Target, a TetR family transcriptional regulator C-terminal domain-containing protein from Actinomycetes: MTYAVLRYVRRNLERQEMLRLLALMAAEASAPDHPAHEWFRDRYERVVTAFTTAVRRDQELGRISNRRHPELIAAALVAMWDGLQLQWLIDPRRDLLAGMSAGLEDLLGDPAVGDRHP

Starting binder, a nanobody (VHH) of 120 residues: EVQLAESGGGLVEPGGSLRLSCAASGRITSDTPMGWGRQAPGKQRELVATILNVGVAMYVDSVKGRFTISRDNAKNTVYLQMNSLKPEDTAVYYCNAADVLALIIDEVSWGQGTQVTVSS

Modelled complex:
Amino acid sequence: MTYAVLRYVRRNLERQEMLRLLALMAAEASAPDHPAHEWFRDRYERVVTAFTTAVRRDQELGRISNRRHPELIAAALVAMWDGLQLQWLIDPRRDLLAGMSAGLEDLLGDPAVGDRHP
Amino acid sequence: EVQLAESGGGLVEPGGSLRLSCAASGRITSDTPMGWGRQAPGKQRELVATILNVGVAMYVDSVKGRFTISRDNAKNTVYLQMNSLKPEDTAVYYCNAADVLALIIDEVSWGQGTQVTVSS
Repeated sequence: MTYAVLRYVRRNLERQEMLRLLALMAAEASAPDHPAHEWFRDRYERVVTAFTTAVRRDQELGRISNRRHPELIAAALVAMWDGLQLQWLIDPRRDLLAGMSAGLEDLLGDPAVGDRHP
Repeated sequence: EVQLAESGGGLVEPGGSLRLSCAASGRITSDTPMGWGRQAPGKQRELVATILNVGVAMYVDSVKGRFTISRDNAKNTVYLQMNSLKPEDTAVYYCNAADVLALIIDEVSWGQGTQVTVSS
């Protein structure tokens, strides 16, 4: 799972202009009467659901600790991604890939339990 | 797979107007964000505008007040009305469709482009 997330992050480094517009629109859409409010609410639900499914699978495979609910891990992952991405959009000298890699390690726990080298 | 077909480019004098169209077909849903980018000679492609199916549009600063993006959801067609054209607007204009999950871009599809030339 970590490897796939970092691949998405790497591809998104080349899409800074589009990500900046999207972030601005999402911030405006947080107002309940904004015409894109439900559009963004639905999209966040979709992305958290997709990551919940992936986390649950990795917990079942022993790659991630199963002590926490997978939906809480997924929501935290998405929040961390949004936050680190916003920091990078404001200051592109920040290393978004390094920040995400470190944050995923902290959030998903020690890979020794789900080590790919048994 | 998404197919994007642009039209409406041409030669126009400074201060003139053009209206670009882009028809989308194939594996696309009406809730897919669509937009326009452009690439001037010797430059990288840059975004121009994007629009959601709910009509919310965003523009880069250099075209605000001069360009208007709109869409016809029933036809999966996006338009770019370009007014007060300047020589620096000369570029190949590309339509796009972006598969977006909140603030994560999954895929972006681009058309073949239509040439806009602003010259006296």

The site was mostly helical. On the target, a hydrophobic patch formed by Met18, Leu19, Leu21, Leu22, Met25 and Trp39 was flanked by Arg11 and Arg15 on one side and Arg43 and Arg46 on the other. The nanobody's CDR1 met Trp39 and the latter arginine pair, CDR2 covered Met25 and the loop from His34 to Ala36, and CDR3 reached across the patch to Tyr8 and Trp81.

All structures and effects described here were obtained by computation rather than measured in the laboratory. Numbering is sequential along each chain and follows no antibody scheme. Each mutant was built from, and compared with, the best design so far, called the incumbent.

## Mutant 1: positions 31, 52 and 101

With p.Asp31Gly/p.Leu52Val/p.Leu101Pro, predicted affinity fell sharply. In the starting binder, Asp31 formed salt bridges with target Arg43 and Arg46, Leu52 lay against target Met25 and Trp39, and Leu101 touched target Val47. The mutant could not be placed reliably. It lacked a charge and some hydrophobic bulk, and proline restricts the backbone, but these effects could not be separated.

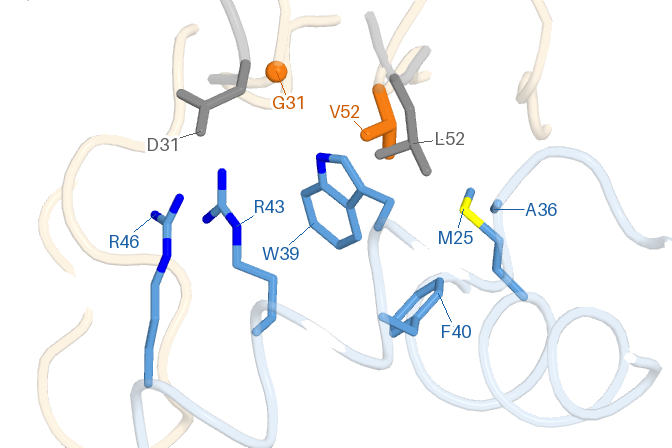
Changes p.Leu52Val and p.Asp31Gly (old side chains gray, new orange) laid onto the earlier pose, near target Met25, Trp39, Arg43 and Arg46 (blue). Each close-up shows one of several predicted models, with close polar atoms joined by dashes; only those that persist from model to model count as bonds in the text.

## Mutant 2: position 52

The single CDR2 change p.Leu52Phe was predicted to weaken binding greatly. Phenylalanine kept the leucine's contacts with target Met25 and Trp39 and added Leu22, so lost contacts did not explain the result. The rigid ring may have fitted this space less well than leucine.

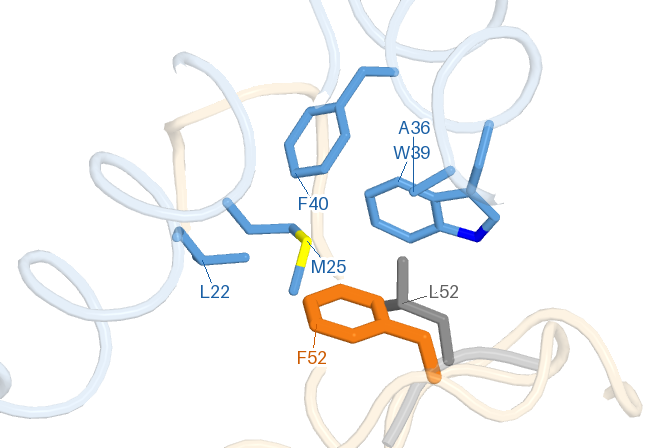
Change p.Leu52Phe beside target Leu22, Met25 and Trp39.

## Mutant 3: positions 32 and 105

The pair p.Thr32Ile/p.Ile105Glu was expected to reduce affinity severely, and no dependable pose emerged. Binder Thr32 had only grazed target Arg43, whereas Ile105 had rested on target Arg15, Met18 and Leu19, with backbone hydrogen bonds to Asn12 and Arg15. A carboxylate against methionine and leucine was the likelier cause, although it was not tested alone.

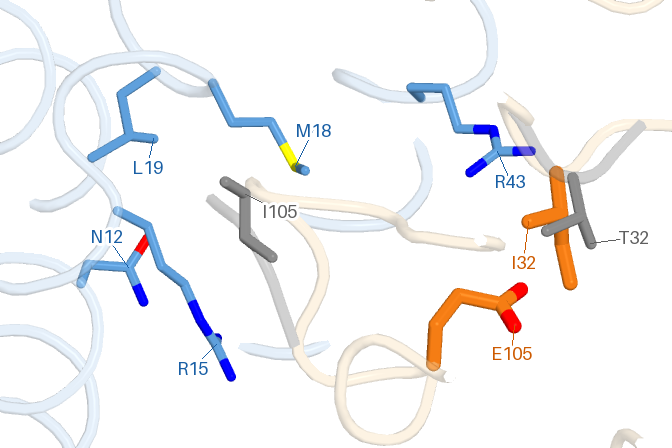
Changes p.Ile105Glu and p.Thr32Ile laid onto the earlier pose, with target Arg15, Met18, Leu19 and Arg43.

## Mutant 4: position 105

Predicted affinity fell with p.Ile105Leu. Leucine retained all the partners of isoleucine, although binder Ala102 lost contact with target Arg43. Since the two side chains are isomers, isoleucine's branching next to the backbone may have helped to shape CDR3.

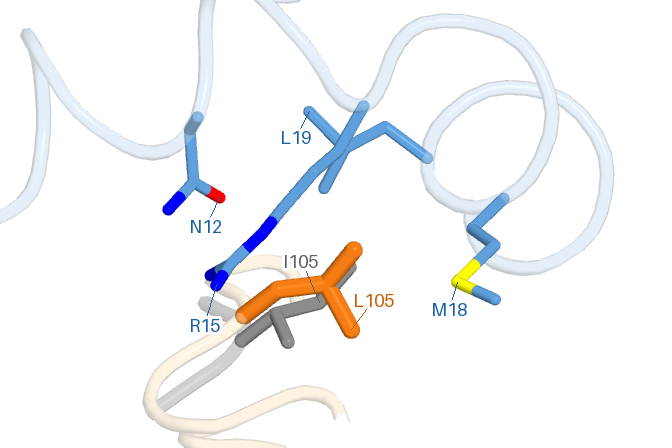
Change p.Ile105Leu among target Asn12, Arg15, Met18 and Leu19.

## Mutant 5: positions 32 and 52

A large fall in predicted affinity followed p.Thr32Ile/p.Leu52Asp, and the binder's placement became uncertain. Aspartate put a short, charged side chain where leucine had covered target Met25 and Trp39, probably at a high cost in lost hydration. However, the change at the peripheral position 32 was shared with mutant 3 and could have contributed to both results.

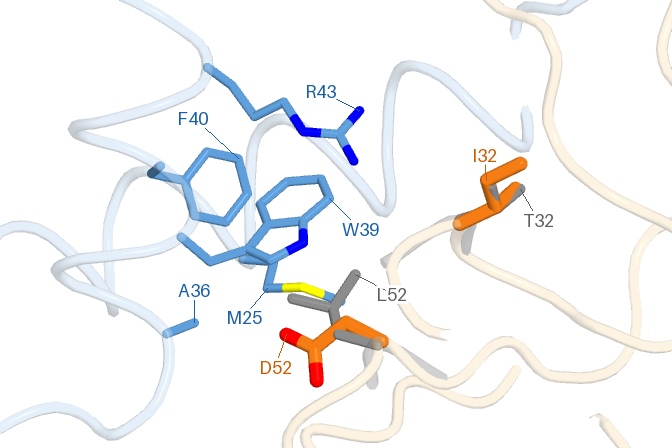
Changes p.Leu52Asp and p.Thr32Ile laid onto the earlier pose, with target Met25, Trp39 and Arg43.

## Mutant 6: position 108

The change p.Val108Ile left predicted affinity about the same. In CDR3, valine had touched target Arg15 and Met18; isoleucine touched only Arg15, and binder Ile105 lost its backbone hydrogen bond to target Asn12. The extra carbon brought no evident benefit, and the starting design remained the incumbent.

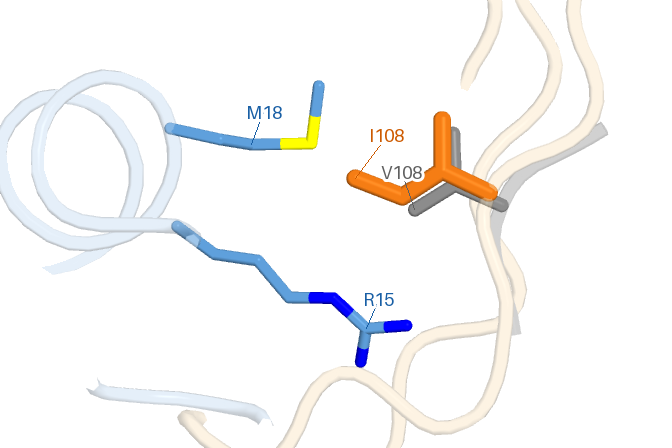
Change p.Val108Ile next to target Arg15 and Met18.

## Mutant 7: position 106

The CDR3 change p.Asp106Glu was predicted to strengthen binding, and this mutant became the incumbent. Aspartate had packed against target Tyr8 and hydrogen-bonded to it, with a backbone hydrogen bond to target Arg11. Glutamate kept only the packing, and binder Asp31 now lay near the like-charged target Asp42. These contacts did not account for the gain, though a longer acid may have sat more comfortably beside the tyrosine.

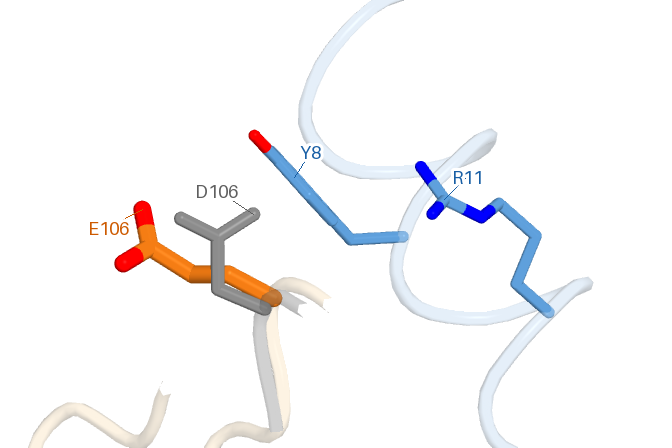
Change p.Asp106Glu with target Tyr8 and Arg11.

## Mutant 8: position 100

Introducing p.Val100Glu was expected to reduce affinity markedly. The CDR3 valine had lain against target Leu22 and made a backbone hydrogen bond to target Arg43, whereas the mutant had no well-defined pose. The nearby arginine apparently could not compensate for a charge placed on the hydrophobic patch.

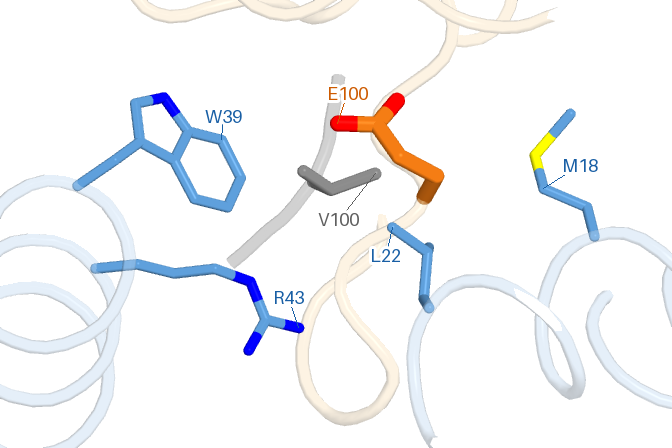
Change p.Val100Glu with target Met18, Leu22, Trp39 and Arg43.

## Mutant 9: positions 31 and 107

Predicted affinity barely moved with p.Asp31Gly/p.Glu107Lys, and the incumbent was retained. Gly31 kept the backbone hydrogen bonds to target Trp39 and Arg43, losing both the salt bridges to Arg43 and Arg46 and the unfavorable proximity to Asp42. Position 107 gave up a salt bridge to target Arg11 and only brushed Arg15. These bridges therefore seemed dispensable, which suggested that the loss in mutant 1 came mainly from its other changes.

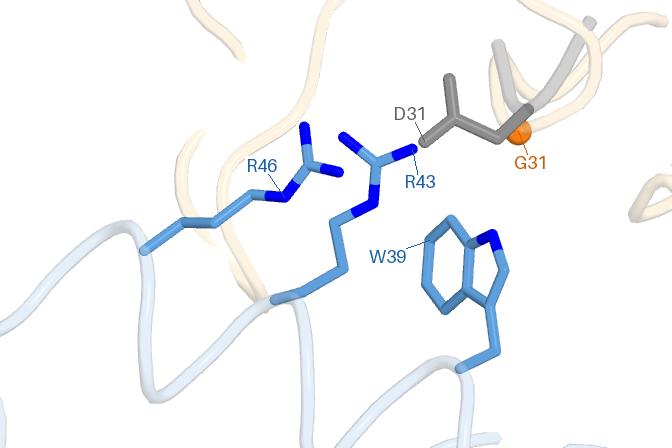
Change p.Asp31Gly facing target Trp39, Arg43 and Arg46.

## Mutant 10: positions 104 and 105

The adjacent changes p.Ile104Thr/p.Ile105Arg were predicted to weaken binding substantially, leaving no trustworthy model of the complex. Binder Ile104 had contacted target Trp81, and Ile105 had covered target Arg15, Met18, Leu19 and Leu22. Both replacements made this hydrophobic stretch of CDR3 more polar, and the new arginine may also have been repelled by target Arg15.

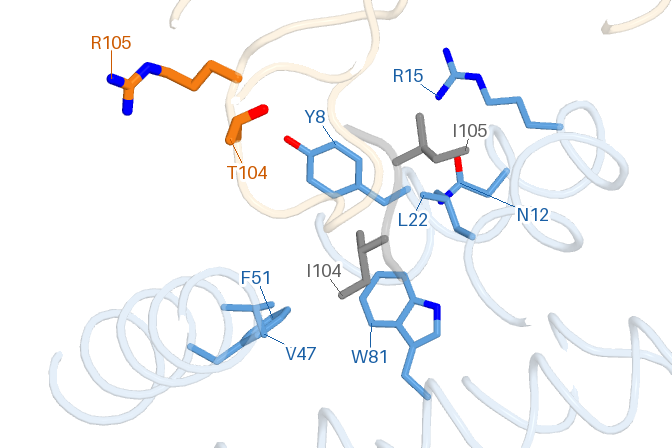
Changes p.Ile105Arg and p.Ile104Thr laid onto the earlier pose, with target Arg15, Leu22 and Trp81.

## Mutant 11: positions 31, 56 and 105

For p.Asp31Asn/p.Val56Leu/p.Ile105Pro, predicted affinity dropped steeply and the pose was unresolved. The changes neutralized the binder's acid facing target Arg43 and Arg46, enlarged the residue on the target's His34 to Ala36 loop, and removed the backbone NH at position 105. Proline was a plausible cause, because that backbone had hydrogen-bonded to target Asn12 and Arg15, but its effect was not isolated.

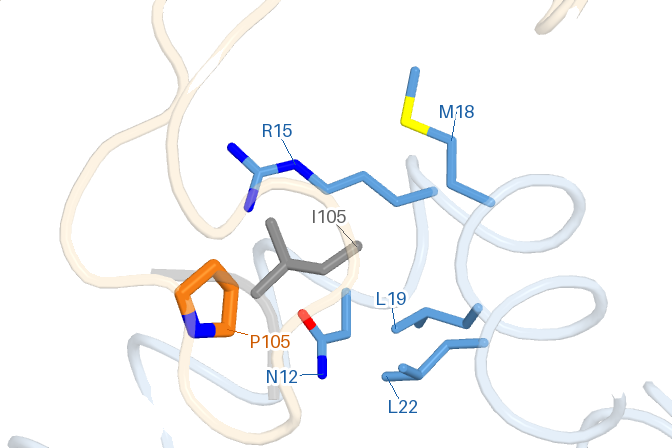
Change p.Ile105Pro with target Asn12, Arg15, Met18, Leu19 and Leu22.

## Mutant 12: positions 30 and 58

The combination p.Ser30Asp/p.Met58Ala was expected to enhance affinity and was carried forward. In CDR1, Ser30 had made no lasting contact, whereas Asp30 formed backbone hydrogen bonds to target Trp39 and Arg43. In CDR2, Ala58 kept the methionine's contacts with target Leu21 and Met25 but not Leu24.

Binder Leu52 also gained target Phe40, and Leu101 gained target Arg43. Binder Asp31 and Val100 lost their backbone bonds to that arginine, and Asp31 moved clear of target Asp42. An acid near the arginines or a smaller side chain at 58 could each have let the loops settle better.

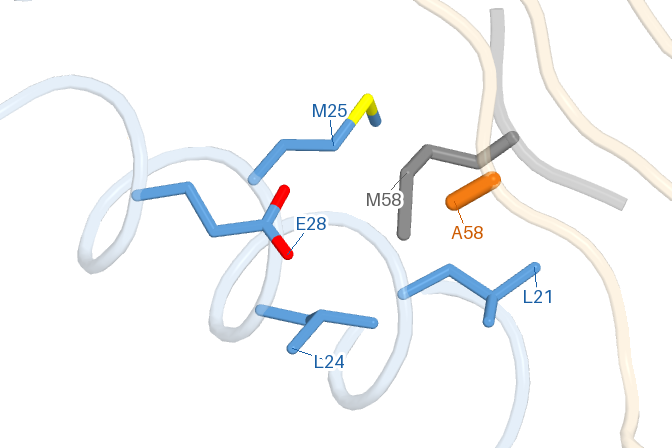
Change p.Met58Ala beside target Leu21, Leu24 and Met25.

## Mutant 13: positions 30, 31 and 105

The triple change p.Asp30Asn/p.Asp31Val/p.Ile105Phe caused a large fall in predicted affinity. The binder shifted on the target: Asn30 made no stable contact, Val31 formed no salt bridges, and Phe105 lay against target Tyr8 instead of the isoleucine's site around Met18 and Leu19. Binder residues 100 to 102 also lost contacts with target Trp39, Arg43 and Arg46. Removing both CDR1 acids, enlarging residue 105, or the two together may have displaced it.

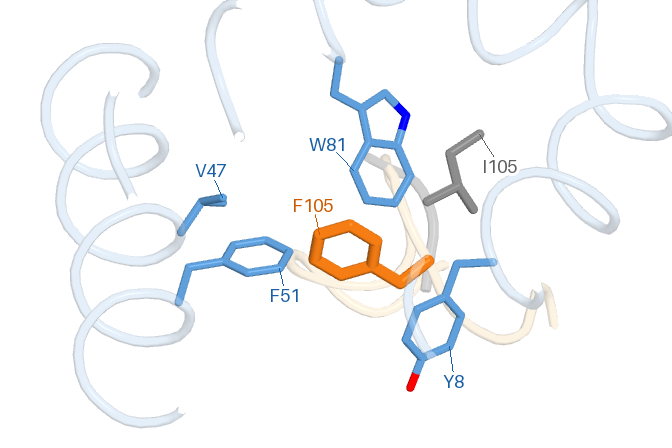
Change p.Ile105Phe with the old binder laid onto the new pose, near target Tyr8, Val47, Phe51 and Trp81.

## Mutant 14: position 102

In CDR3, p.Ala102Pro was predicted to weaken binding. Proline kept the alanine's contacts with target Arg43 and Tyr44 and added Phe40. However, the backbone hydrogen bonds to target Trp39 and Arg43 passed from binder Asp30 back to Asp31, Val100 regained its bond to Arg43, and Val54 left Trp39. The stiffer loop may have undone part of the arrangement reached in mutant 12.

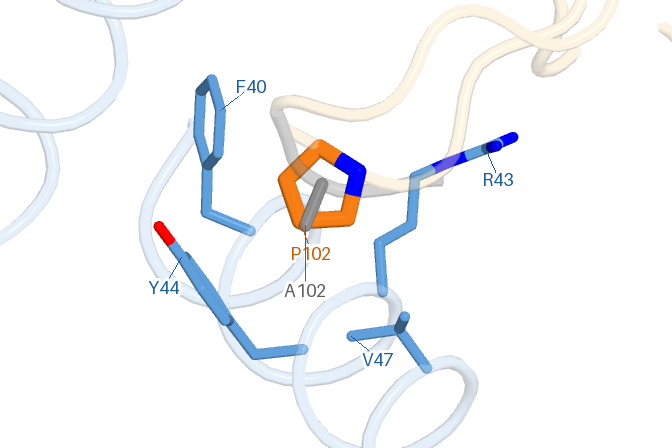
Change p.Ala102Pro against target Phe40, Arg43 and Tyr44.

## Mutant 15: position 107

No appreciable shift in predicted affinity accompanied p.Glu107Ser, so the incumbent stood. Serine lost the salt bridge to target Arg11 and scarcely reached Arg15, while binder Glu106 lost its backbone hydrogen bond to Arg11. As in mutant 9, this bridge appeared to contribute little.

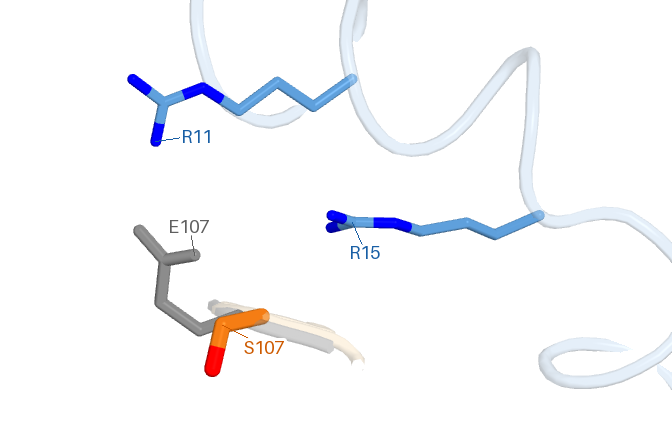
Change p.Glu107Ser near target Arg11 and Arg15.

## Mutant 16: position 107

At the same position, p.Glu107Ile was expected to reduce affinity. Isoleucine lost the same bonds to target Arg11 as serine and likewise only skimmed Arg15, so the contacts did not explain the difference. A branched hydrophobic group with little to cover may have suited this position less than polar glutamate, lysine or serine.

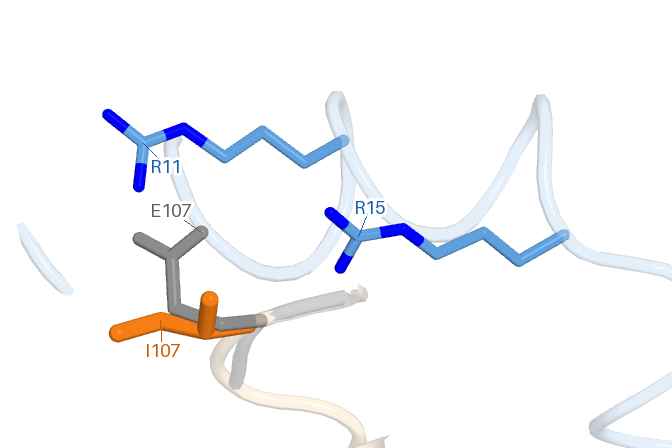
Change p.Glu107Ile near target Arg11 and Arg15.

## Mutant 17: positions 30 and 54

Predicted affinity fell heavily with p.Asp30Trp/p.Val54Trp. Binder Trp30 lost the aspartate's backbone hydrogen bonds to target Trp39 and Arg43, and Trp54 kept the valine's contact with target Trp39 but not Ala36. Scattered gains, such as binder Val100 on target Leu22, evidently did not compensate. Either indole may have been too bulky for its position.

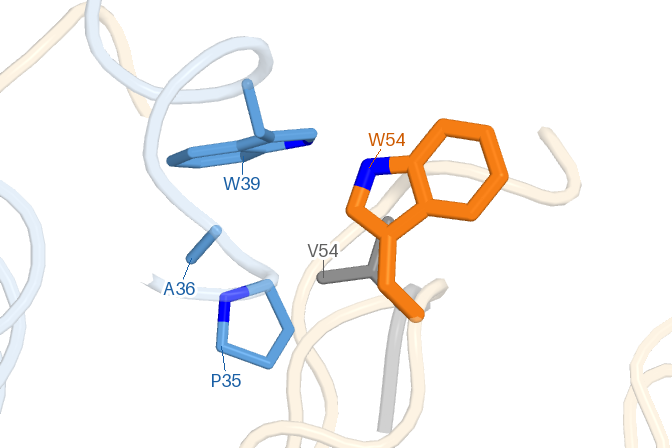
Change p.Val54Trp beside target Pro35, Ala36 and Trp39.

## Mutant 18: positions 33, 107 and 108

With p.Pro33Ala/p.Glu107Ser/p.Val108Asp, predicted affinity rose, and the mutant replaced the incumbent. Binder Asp108 formed a salt bridge with target Arg15 and still packed against it, though no longer against Met18. Ser107 gave up the bridge to target Arg11, and Ala33 lost the proline's contact with target Trp39. Binder Thr50 and Val100 gained target Met18 and Leu22, respectively, while Ala98 and Ile105 lost those same partners.

Because p.Glu107Ser alone had been neutral, the gain probably came from the new salt bridge, a more flexible CDR1, or both.

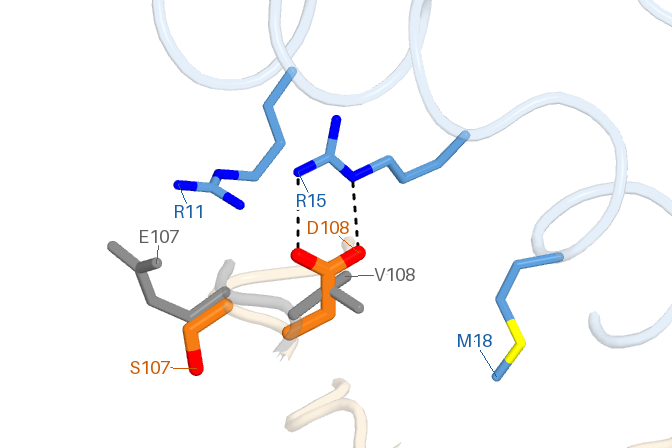
Changes p.Val108Asp and p.Glu107Ser with target Arg11, Arg15 and Met18.

## Final design and requirements of the site

Mutant 18 was the best design overall, carrying p.Ser30Asp/p.Pro33Ala/p.Met58Ala/p.Asp106Glu/p.Glu107Ser/p.Val108Asp. Its interface was modelled with confidence, and its predicted affinity was far above that of the starting binder.

Final sequence: EVQLAESGGGLVEPGGSLRLSCAASGRITDDTAMGWGRQAPGKQRELVATILNVGVAAYVDSVKGRFTISRDNAKNTVYLQMNSLKPEDTAVYYCNAADVLALIIESDSWGQGTQVTVSS

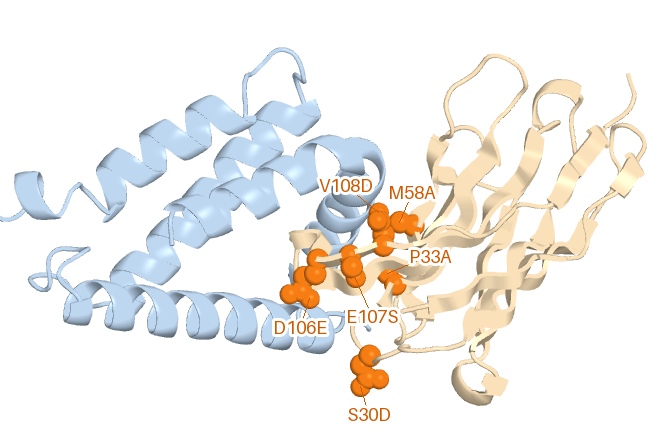
The final complex, with the target in pale blue, the binder in pale orange and side chains that differ from the start as orange spheres.

The predictions favored medium-sized aliphatic side chains on the target's hydrophobic patch: binder Leu52 on Met25, Trp39 and Phe40, Val100 on Leu22 and Trp39, and Ile105 on Arg15, Met18 and Leu19. Fit appeared to matter as much as hydrophobicity, since even phenylalanine at 52 or leucine at 105 lowered predicted affinity. Binder Leu47, Val54, Val56, Leu101, Leu103 and Ile104 extended this surface, but none was varied alone.

Around the patch, the predictions favored acids: binder Asp30 near target Arg43, Glu106 against Tyr8 and Asp108 paired with Arg15. Only Glu106 was shown to help by itself. Alanine was accommodated at binder positions 33 and 58, and the salt bridges from 31 and 107 seemed optional. The predictions argued against charge or aromatic bulk at the central aliphatic positions, proline in the contacting stretch of CDR3, isoleucine at 107, and tryptophan at 30 and 54 together.